Side-chain replacements in a minibinder against an HU domain-containing protein

Target, an HU domain-containing protein: MVSNYDNKILEVLAEAGEAGMSVHKIARHVFNASNSLFEPIEFEDVRRYVQQYVLRCSRGADALLQNVGQRGIYRLNPNSAQSQQLMLMFRDDEEEPDEGKPGGDDLSLSLF

Starting minibinder, 63 residues: SLKYFNDEEDEAIYKRWLRSLARWLRKQIAAGAGPEAREYFELLRQLVARGDSDDPELAALLQ

Backbone model:
Amino acid sequence: MVSNYDNKILEVLAEAGEAGMSVHKIARHVFNASNSLFEPIEFEDVRRYVQQYVLRCSRGADALLQNVGQRGIYRLNPNSAQSQQLMLMFRDDEEEPDEGKPGGDDLSLSLF
Amino acid sequence: SLKYFNDEEDEAIYKRWLRSLARWLRKQIAAGAGPEAREYFELLRQLVARGDSDDPELAALLQ
């Protein structure tokens, strides 16, 4: 059930935060991250996969994903323990250091 | 940075993609696909039933 696309979808949504991201933009990010000269892929296959993924992973109040009340916009569900862990894993702001918060020497979230 | 679509363009793309998925699922079901295709077809029906789409073409495809 887990695939290379699943991880990329989750990474993109973790970076998007509570505003979420449209299925179209999710599919673009996943395609760009997965397409290569050695393993070329088709965008139509990625978009179909992403659309199916958000449908199956947004069922119920405790689901991993949720629609944000705008059609086609999805985010990691803040009520899901798994999504909260993912947000912590991917929210590290290495590009903008938080000088007063993490102590400056914790790189584990972004490197592992 | 990404090319941004405005909200109307994103919604039009979303409607088109839901219709495309519904057509693809209909073909899979007609070709004798297993229960996975029927499960996604039902998820699309539920999406329409709860008002996440008001597209009459999508509703017709899900009959």
């Amino acid at each position: 059930m887990v695939s290379n696309y699943d991880n990329k979808i989750l990474e993109v949504l973790a970076e998007a935060g509570e505003a979420g991201m449209s299925v179209h933009k999710i599919a673009r990010h996943v395609f760009n991250a997965s397409n290569s000269l050695f393993e070329p892929i088709e965008f139509e296959d990625v978009r179909r996969y992403v659309q199916q993924y958000v449908l199956r992973c947004s069922r119920g109040a405790d689901a991993l994903l949720q629609n944000v009340g705008q059609r086609g916009i999805y985010r990691l569900n803040p009520n899901s323990a798994q999504s909260q862990q993912l947000m912590l894993m991917f929210r590290d702001d290495e590009e903008e250091p938080d000088e007063g918060k993490p102590g400056g020497d914790d790189l584990s979230l972004s490197l592992f | 940075s990404l090319k941004y679509f405005n909200d109307e363009e994103d919604e039009a793309i979303y409607k088109r993609w839901l219709r495309s998925l519904a057509r693809w699922l209909r073909k899979q079901i007609a070709a004798g696909a297993g229960p996975e295709a029927r499960e996604y077809f039902e998820l699309l029906r539920q999406l329409v039933a709860r008002g996440d789409s008001d597209d009459p073409e999508l509703a017709a495809l899900l009959q």

All structures and binding outcomes described here are computed predictions, and none is an experimental measurement.

(1) The first mutant changes F to Y at position 5 of the binder and is expected to enhance affinity. This loop residue moves from target H24 to target K25 as the pose shifts. Binder D10 gains hydrogen bonds to target S22 and H24, and binder N6 meets target I73, so the benefit may come from repositioning more than from the hydroxyl itself. This mutant becomes the incumbent, the best design so far and the basis for further replacements.

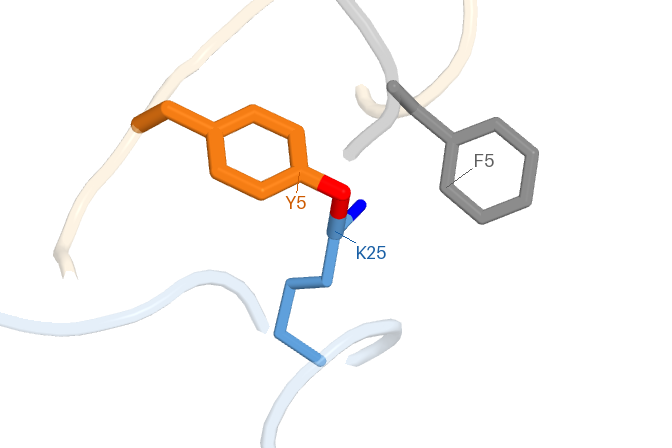
F to Y at position 5 near target K25, with the old binder overlaid on the new pose (old side chain gray, new orange, target residues blue). Throughout, dashed lines are the polar contacts of just the one model drawn; the text follows the consensus of the predictions, so the two can differ.

(2) L to S at position 21 is combined with Y to H at position 40. The modelled interaction gets much weaker, and the incumbent stays. Both original side chains rest against target Q52, and the tyrosine also hydrogen-bonds to target R56. The mutant cannot be placed reliably on the target, so its contacts and the share of each replacement are unknown.

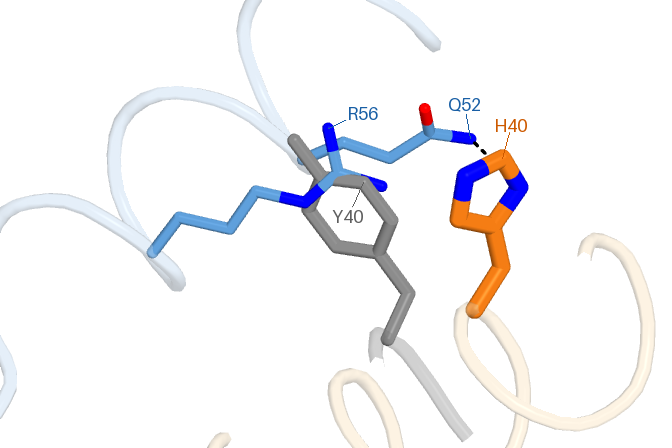
Y to H at position 40, with target Q52 and R56.

(3) With W to E at position 17 and L to D at position 21, the mutant is far superior by the score and becomes the incumbent. The tryptophan lies against target V23, H24, A27, F43 and R47, whereas the glutamate hydrogen-bonds to H24 and forms a salt bridge with R47. Position 21 leaves target Q52 for salt bridges with R47 and R48. The pose shifts, and binder D7 pairs with target R71. Acids one turn apart on helix 1 plausibly suit the adjacent target arginines better than hydrophobic groups do, although neither replacement is tested alone.

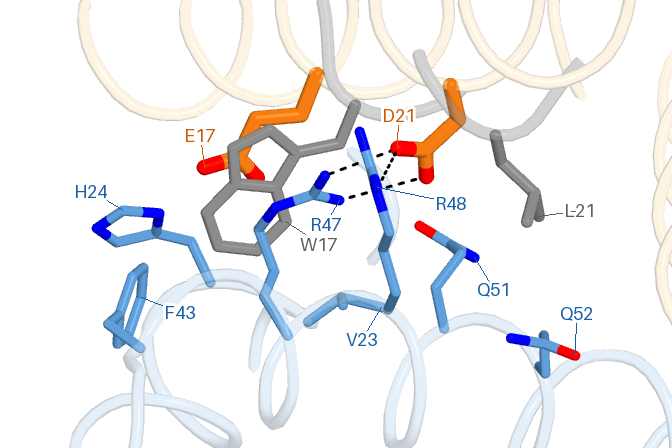
W to E at position 17 and L to D at position 21, with target residues including H24, R47 and R48.

(4) Changing Y to W at position 14 and D to N at position 21 is expected to reduce affinity greatly, and neither replacement is kept. The tryptophan retains target R71 and G72, leaves Q70, and reaches V23, Q51 and Y74. The asparagine hydrogen-bonds to target R48 and Q51 but cannot form the aspartate's salt bridges. Lost charge pairing may outweigh the wider packing, or the larger ring may itself fit poorly.

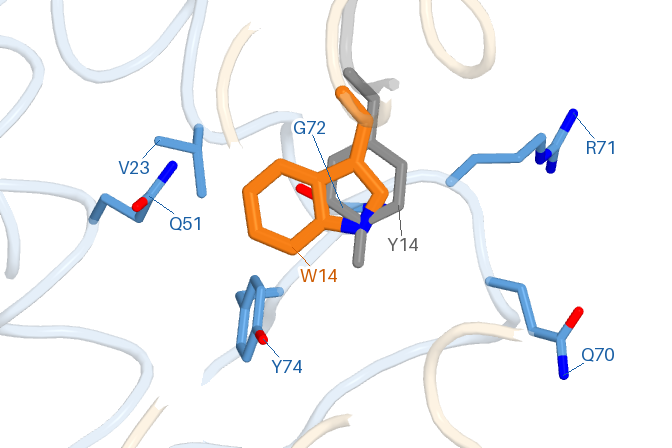
Y to W at position 14, with target V23, Q51, Q70, R71, G72 and Y74.

(5) The single replacement L to N at position 44 weakens the modelled interaction, leaving the incumbent in place. Either side chain only grazes target L55, so direct contact does not explain the result. Elsewhere, binder L18, E39 and D52 lose their respective contacts with target Q51, R56 and N67, suggesting that the leucine helps hold the helices in position.

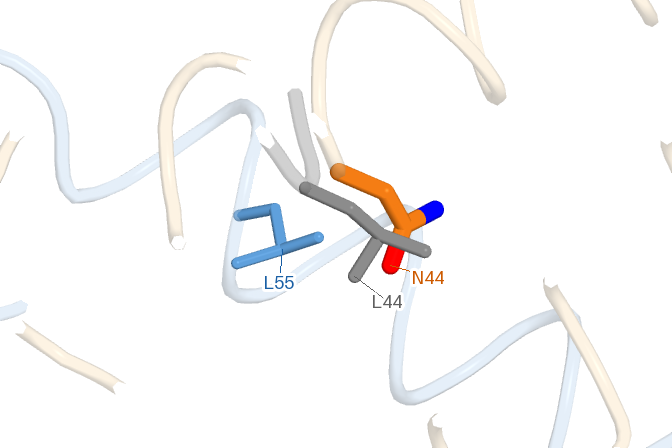
L to N at position 44, beside target L55.

(6) This mutant carries Y to F at position 40 and L to K at position 47. Predicted affinity is essentially unchanged, and the incumbent is retained. The phenylalanine keeps the tyrosine's contacts with target Q51 and Q52 and adds R48, which suggests that the hydroxyl is dispensable. The lysine lies against target L55 as the leucine does, probably through its aliphatic stem.

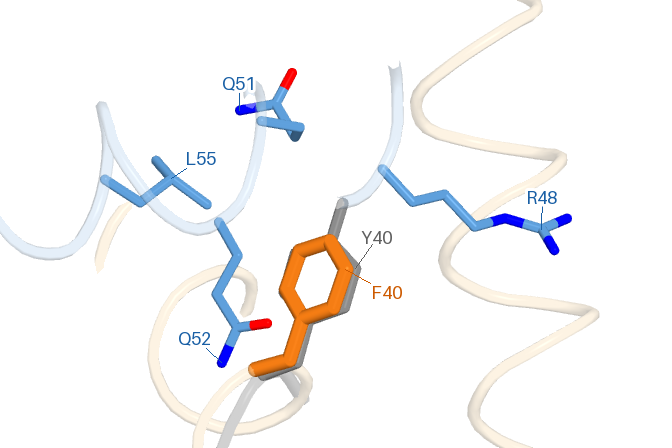
Y to F at position 40, with target R48, Q51, Q52 and L55.

(7) D to P at position 7 together with Q to Y at position 46 strengthens the modelled interaction, and both are carried forward. The proline gives up a salt bridge with target R71 and has no persistent partner. The tyrosine packs against target R59, which the glutamine scarcely reaches, and binder R50 gains a hydrogen bond to target Y74. These helix 2 contacts may outweigh the lost bridge, though proline could also help by stabilizing the start of helix 1.

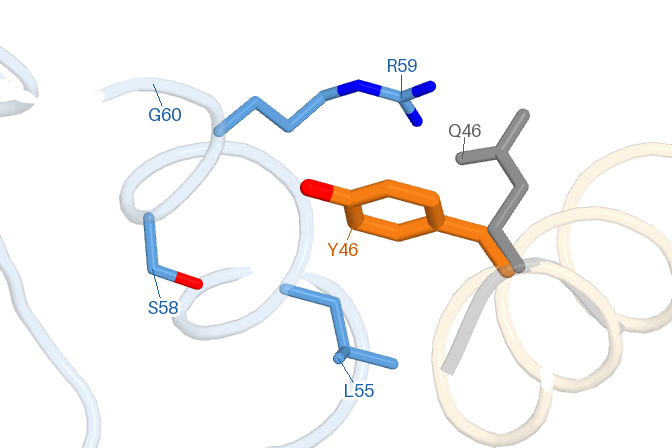
Q to Y at position 46 near target L55, S58, R59 and G60, with the old binder overlaid on the new pose.

(8) A mutant with E to N at position 11 is about level with the incumbent by the score and is not adopted. The asparagine still lies against target R71, with a hydrogen bond in place of the salt bridge, and binder D52 gains a hydrogen bond to target Y74. A neutral polar partner for the arginine appears sufficient here.

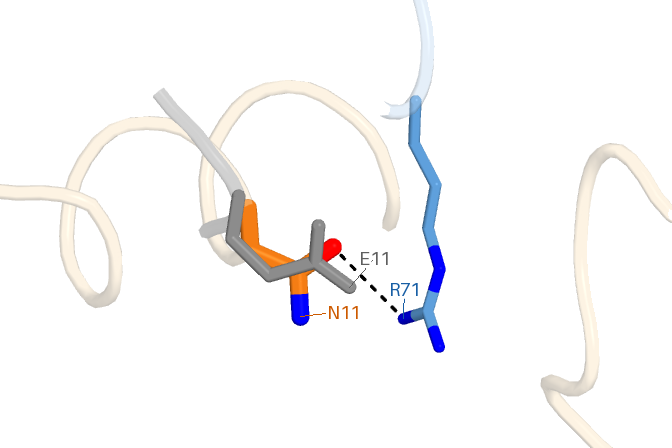
E to N at position 11, beside target R71.

(9) R to L at position 50 is expected to reduce affinity sharply, so the arginine stays. It hydrogen-bonds to target Y74 and to both the backbone and side chain of target S58, whereas the leucine makes no lasting contact. Because this replacement is made alone, it points to these hydrogen bonds as an important anchor for helix 2.

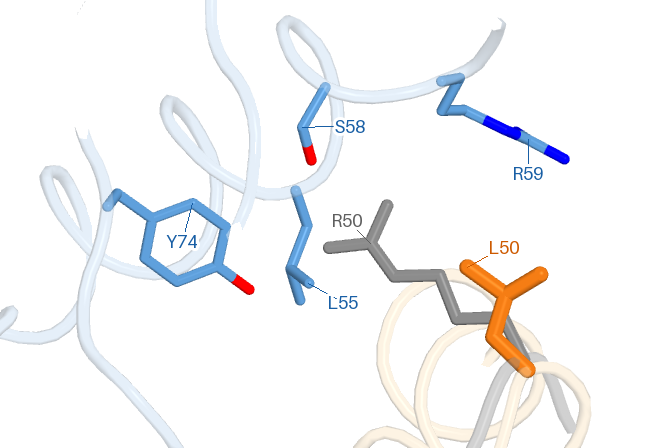
R to L at position 50, with target L55, S58, R59 and Y74.

(10) Pairing Y to D at position 40 with Y to Q at position 46 gives a mutant that is inferior by the score and is set aside. The aspartate keeps target Q52 and forms a salt bridge with R56, but loses the ring's contacts with R48 and Q51. The glutamine no longer holds target R59. As the pose shifts, binder D10 also loses its salt bridge with target K25. The new charge pair apparently cannot offset these losses.

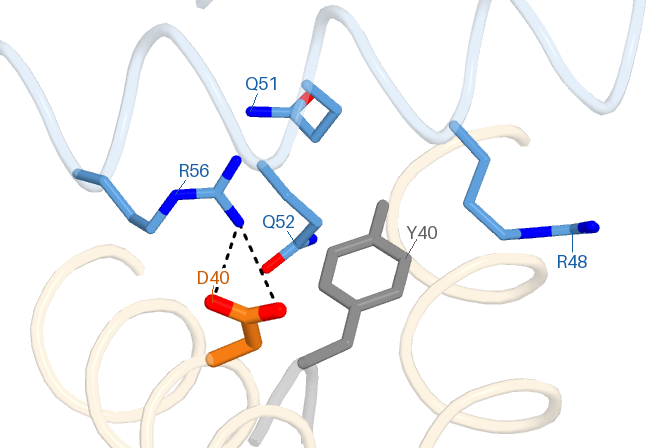
Y to D at position 40, with target R48, Q51, Q52 and R56.

(11) Y to W at position 14 and D to N at position 21 are now made on the present incumbent. The modelled interaction again gets much weaker, and the pair is dropped. Here the tryptophan touches the same target residues as the tyrosine, R71 and G72. The asparagine offers a hydrogen bond to target R47 in place of salt bridges with R47 and R48. Lost charge pairing is a likely cause, despite relief of repulsion from target E44, but the two replacements remain confounded.

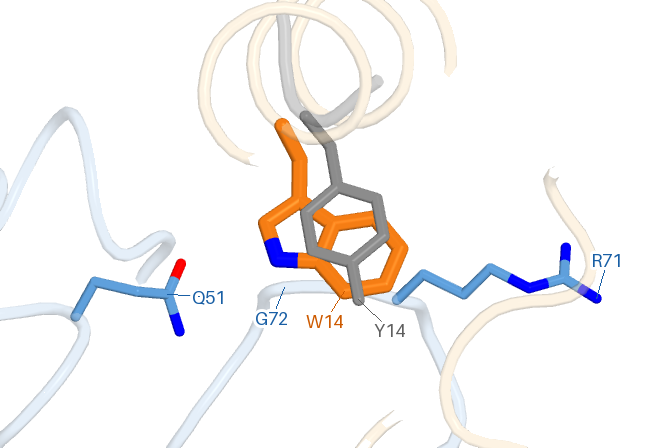
Y to W at position 14, with target Q51, R71 and G72.

(12) With Y to E at position 14 and D to W at position 52, the mutant is far inferior by the score, and the incumbent stands. The glutamate hydrogen-bonds to target Q51 and the G72 backbone but lacks the tyrosine's packing on R71. At loop position 52, marginal contacts give way to packing on target L55 and a backbone hydrogen bond to target R71. The pose shifts and binder R50 loses its bond to the backbone of target S58, so the new contacts may come at the expense of better ones.

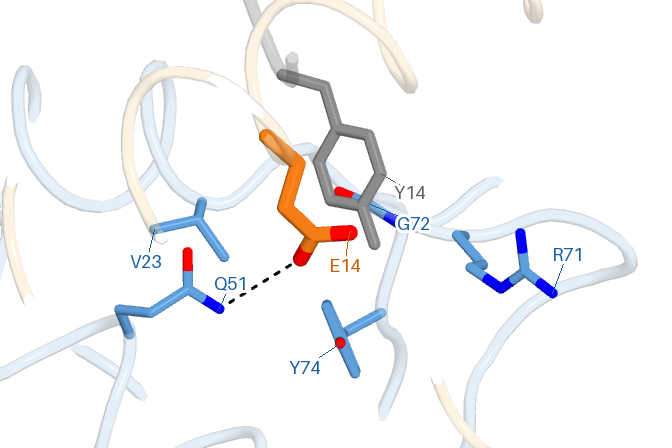
Y to E at position 14, with target V23, Q51, R71, G72 and Y74.

(13) Y to T at position 40 and L to V at position 47 are together expected to reduce affinity and are not kept. The threonine retains target Q52 but not R48 or Q51, while the valine still meets target L55. In the shifted pose, binder D10 separates from target K25 and binder Y46 from target R59. The shorter, beta-branched side chains may fill the interface less well and are generally less favorable in helices.

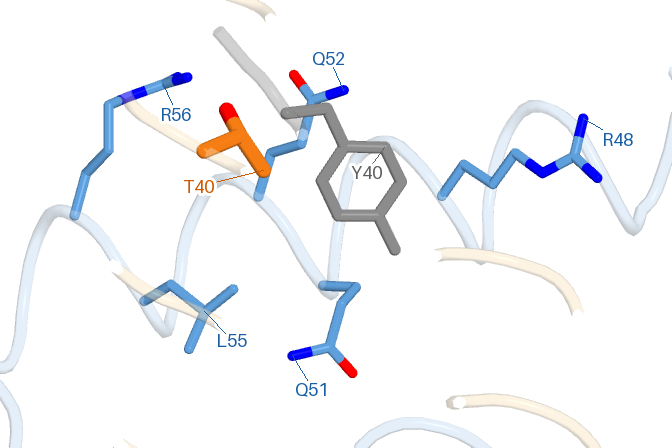
Y to T at position 40, with target R48, Q51, Q52, L55 and R56.

(14) Combining E to D at position 17 with Y to F at position 40 leaves the modelled interaction about as strong as before, and the incumbent is unchanged. The aspartate loses contact with target H24 and sits near the like-charged E44, yet preserves the salt bridge with R47. The phenylalanine reproduces the tyrosine's packing. The charge at 17 and the ring at 40 seem to be the features that matter.

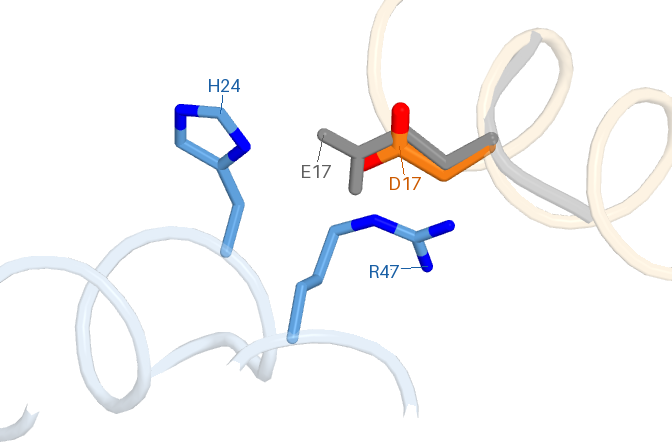
E to D at position 17, with target H24 and R47.

(15) D to I at position 10 accompanies D to E at position 52. A large reduction in affinity is expected, and the mutant is discarded. The binder adopts a different pose, in which position 10 trades its salt bridge with target K25 for packing on R48, Q51 and Q52. Position 52, previously at the margin of the interface, lands near the like charge of target E44. Binder D10 may help set the orientation, but its role is not isolated.

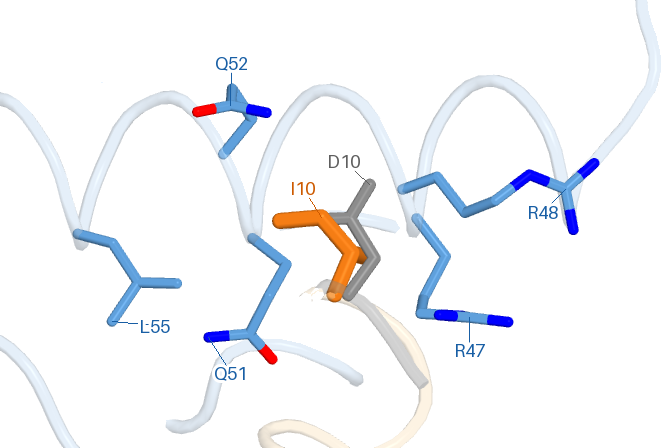
D to I at position 10 near target R47, R48, Q51, Q52 and L55, with the old binder overlaid on the new pose.

(16) E to W at position 17 with Y to K at position 46 makes the modelled interaction far weaker, so the incumbent remains. The tryptophan covers target V23, H24, F43 and R47 but forfeits the hydrogen bond to H24 and the salt bridge with R47. The lysine loses contact with target R59, which may repel it. The pose shifts, and binder R50 loses a hydrogen bond to target S58. Either replacement could be responsible.

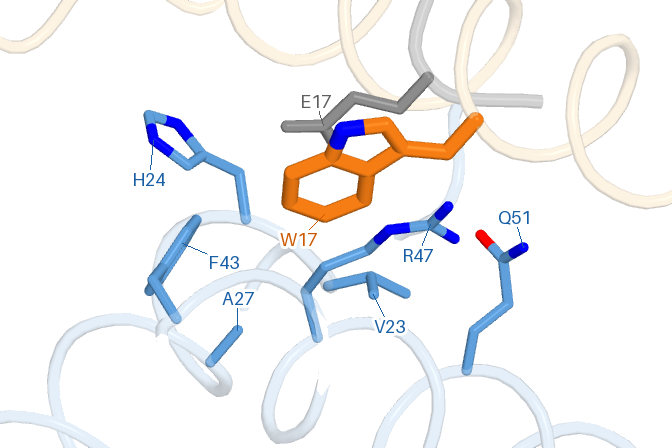
E to W at position 17, with target V23, H24, A27, F43, R47 and Q51.

The best design overall is mutant 7, which is far superior to the start by the score and has a confidently predicted interface. It differs from the start in carrying Y5, P7, E17, D21 and Y46.

Final sequence: SLKYYNPEEDEAIYKRELRSDARWLRKQIAAGAGPEAREYFELLRYLVARGDSDDPELAALLQ

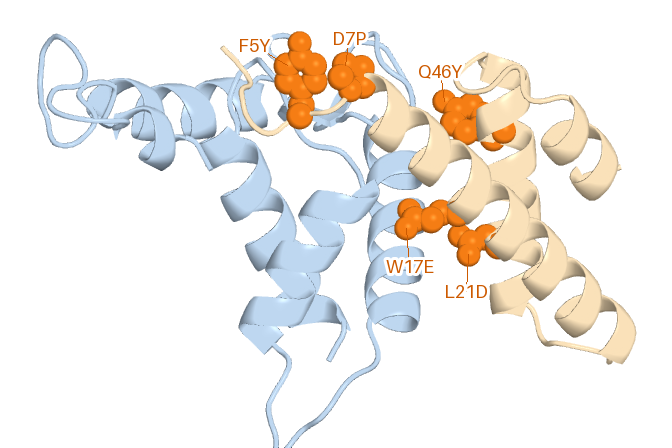
The final complex, with the target pale blue, the binder pale orange and side chains that differ from the start as orange spheres.

On binder helix 1, the predictions favor acids facing the target's basic residues: E or D at 17 for R47, D at 21 for R47 and R48, and probably D at 10 for K25. Binder Y14 fits against target R71 and G72, while position 11 accepts E or N. Binder I13, L18 and W24 add packing but are not varied. In the preceding loop, Y is preferred to F at position 5.

On helix 2, they favor Y or F at 40 against target R48, Q51 and Q52, probably Y at 46 against target R59, and R at 50 to hydrogen-bond with target S58 and Y74. Position 47 tolerates L or K against target L55.

Single replacements argue against N at 44 and especially L at 50. Paired replacements, whose effects cannot be separated, argue against W or E at 14, W at 17, a neutral residue at 21, D, T or H at 40, and larger residues at 52. Added contacts alone do not ensure higher predicted affinity, particularly when they displace the charge pairs of helix 1 or the hydrogen bonds of binder R50.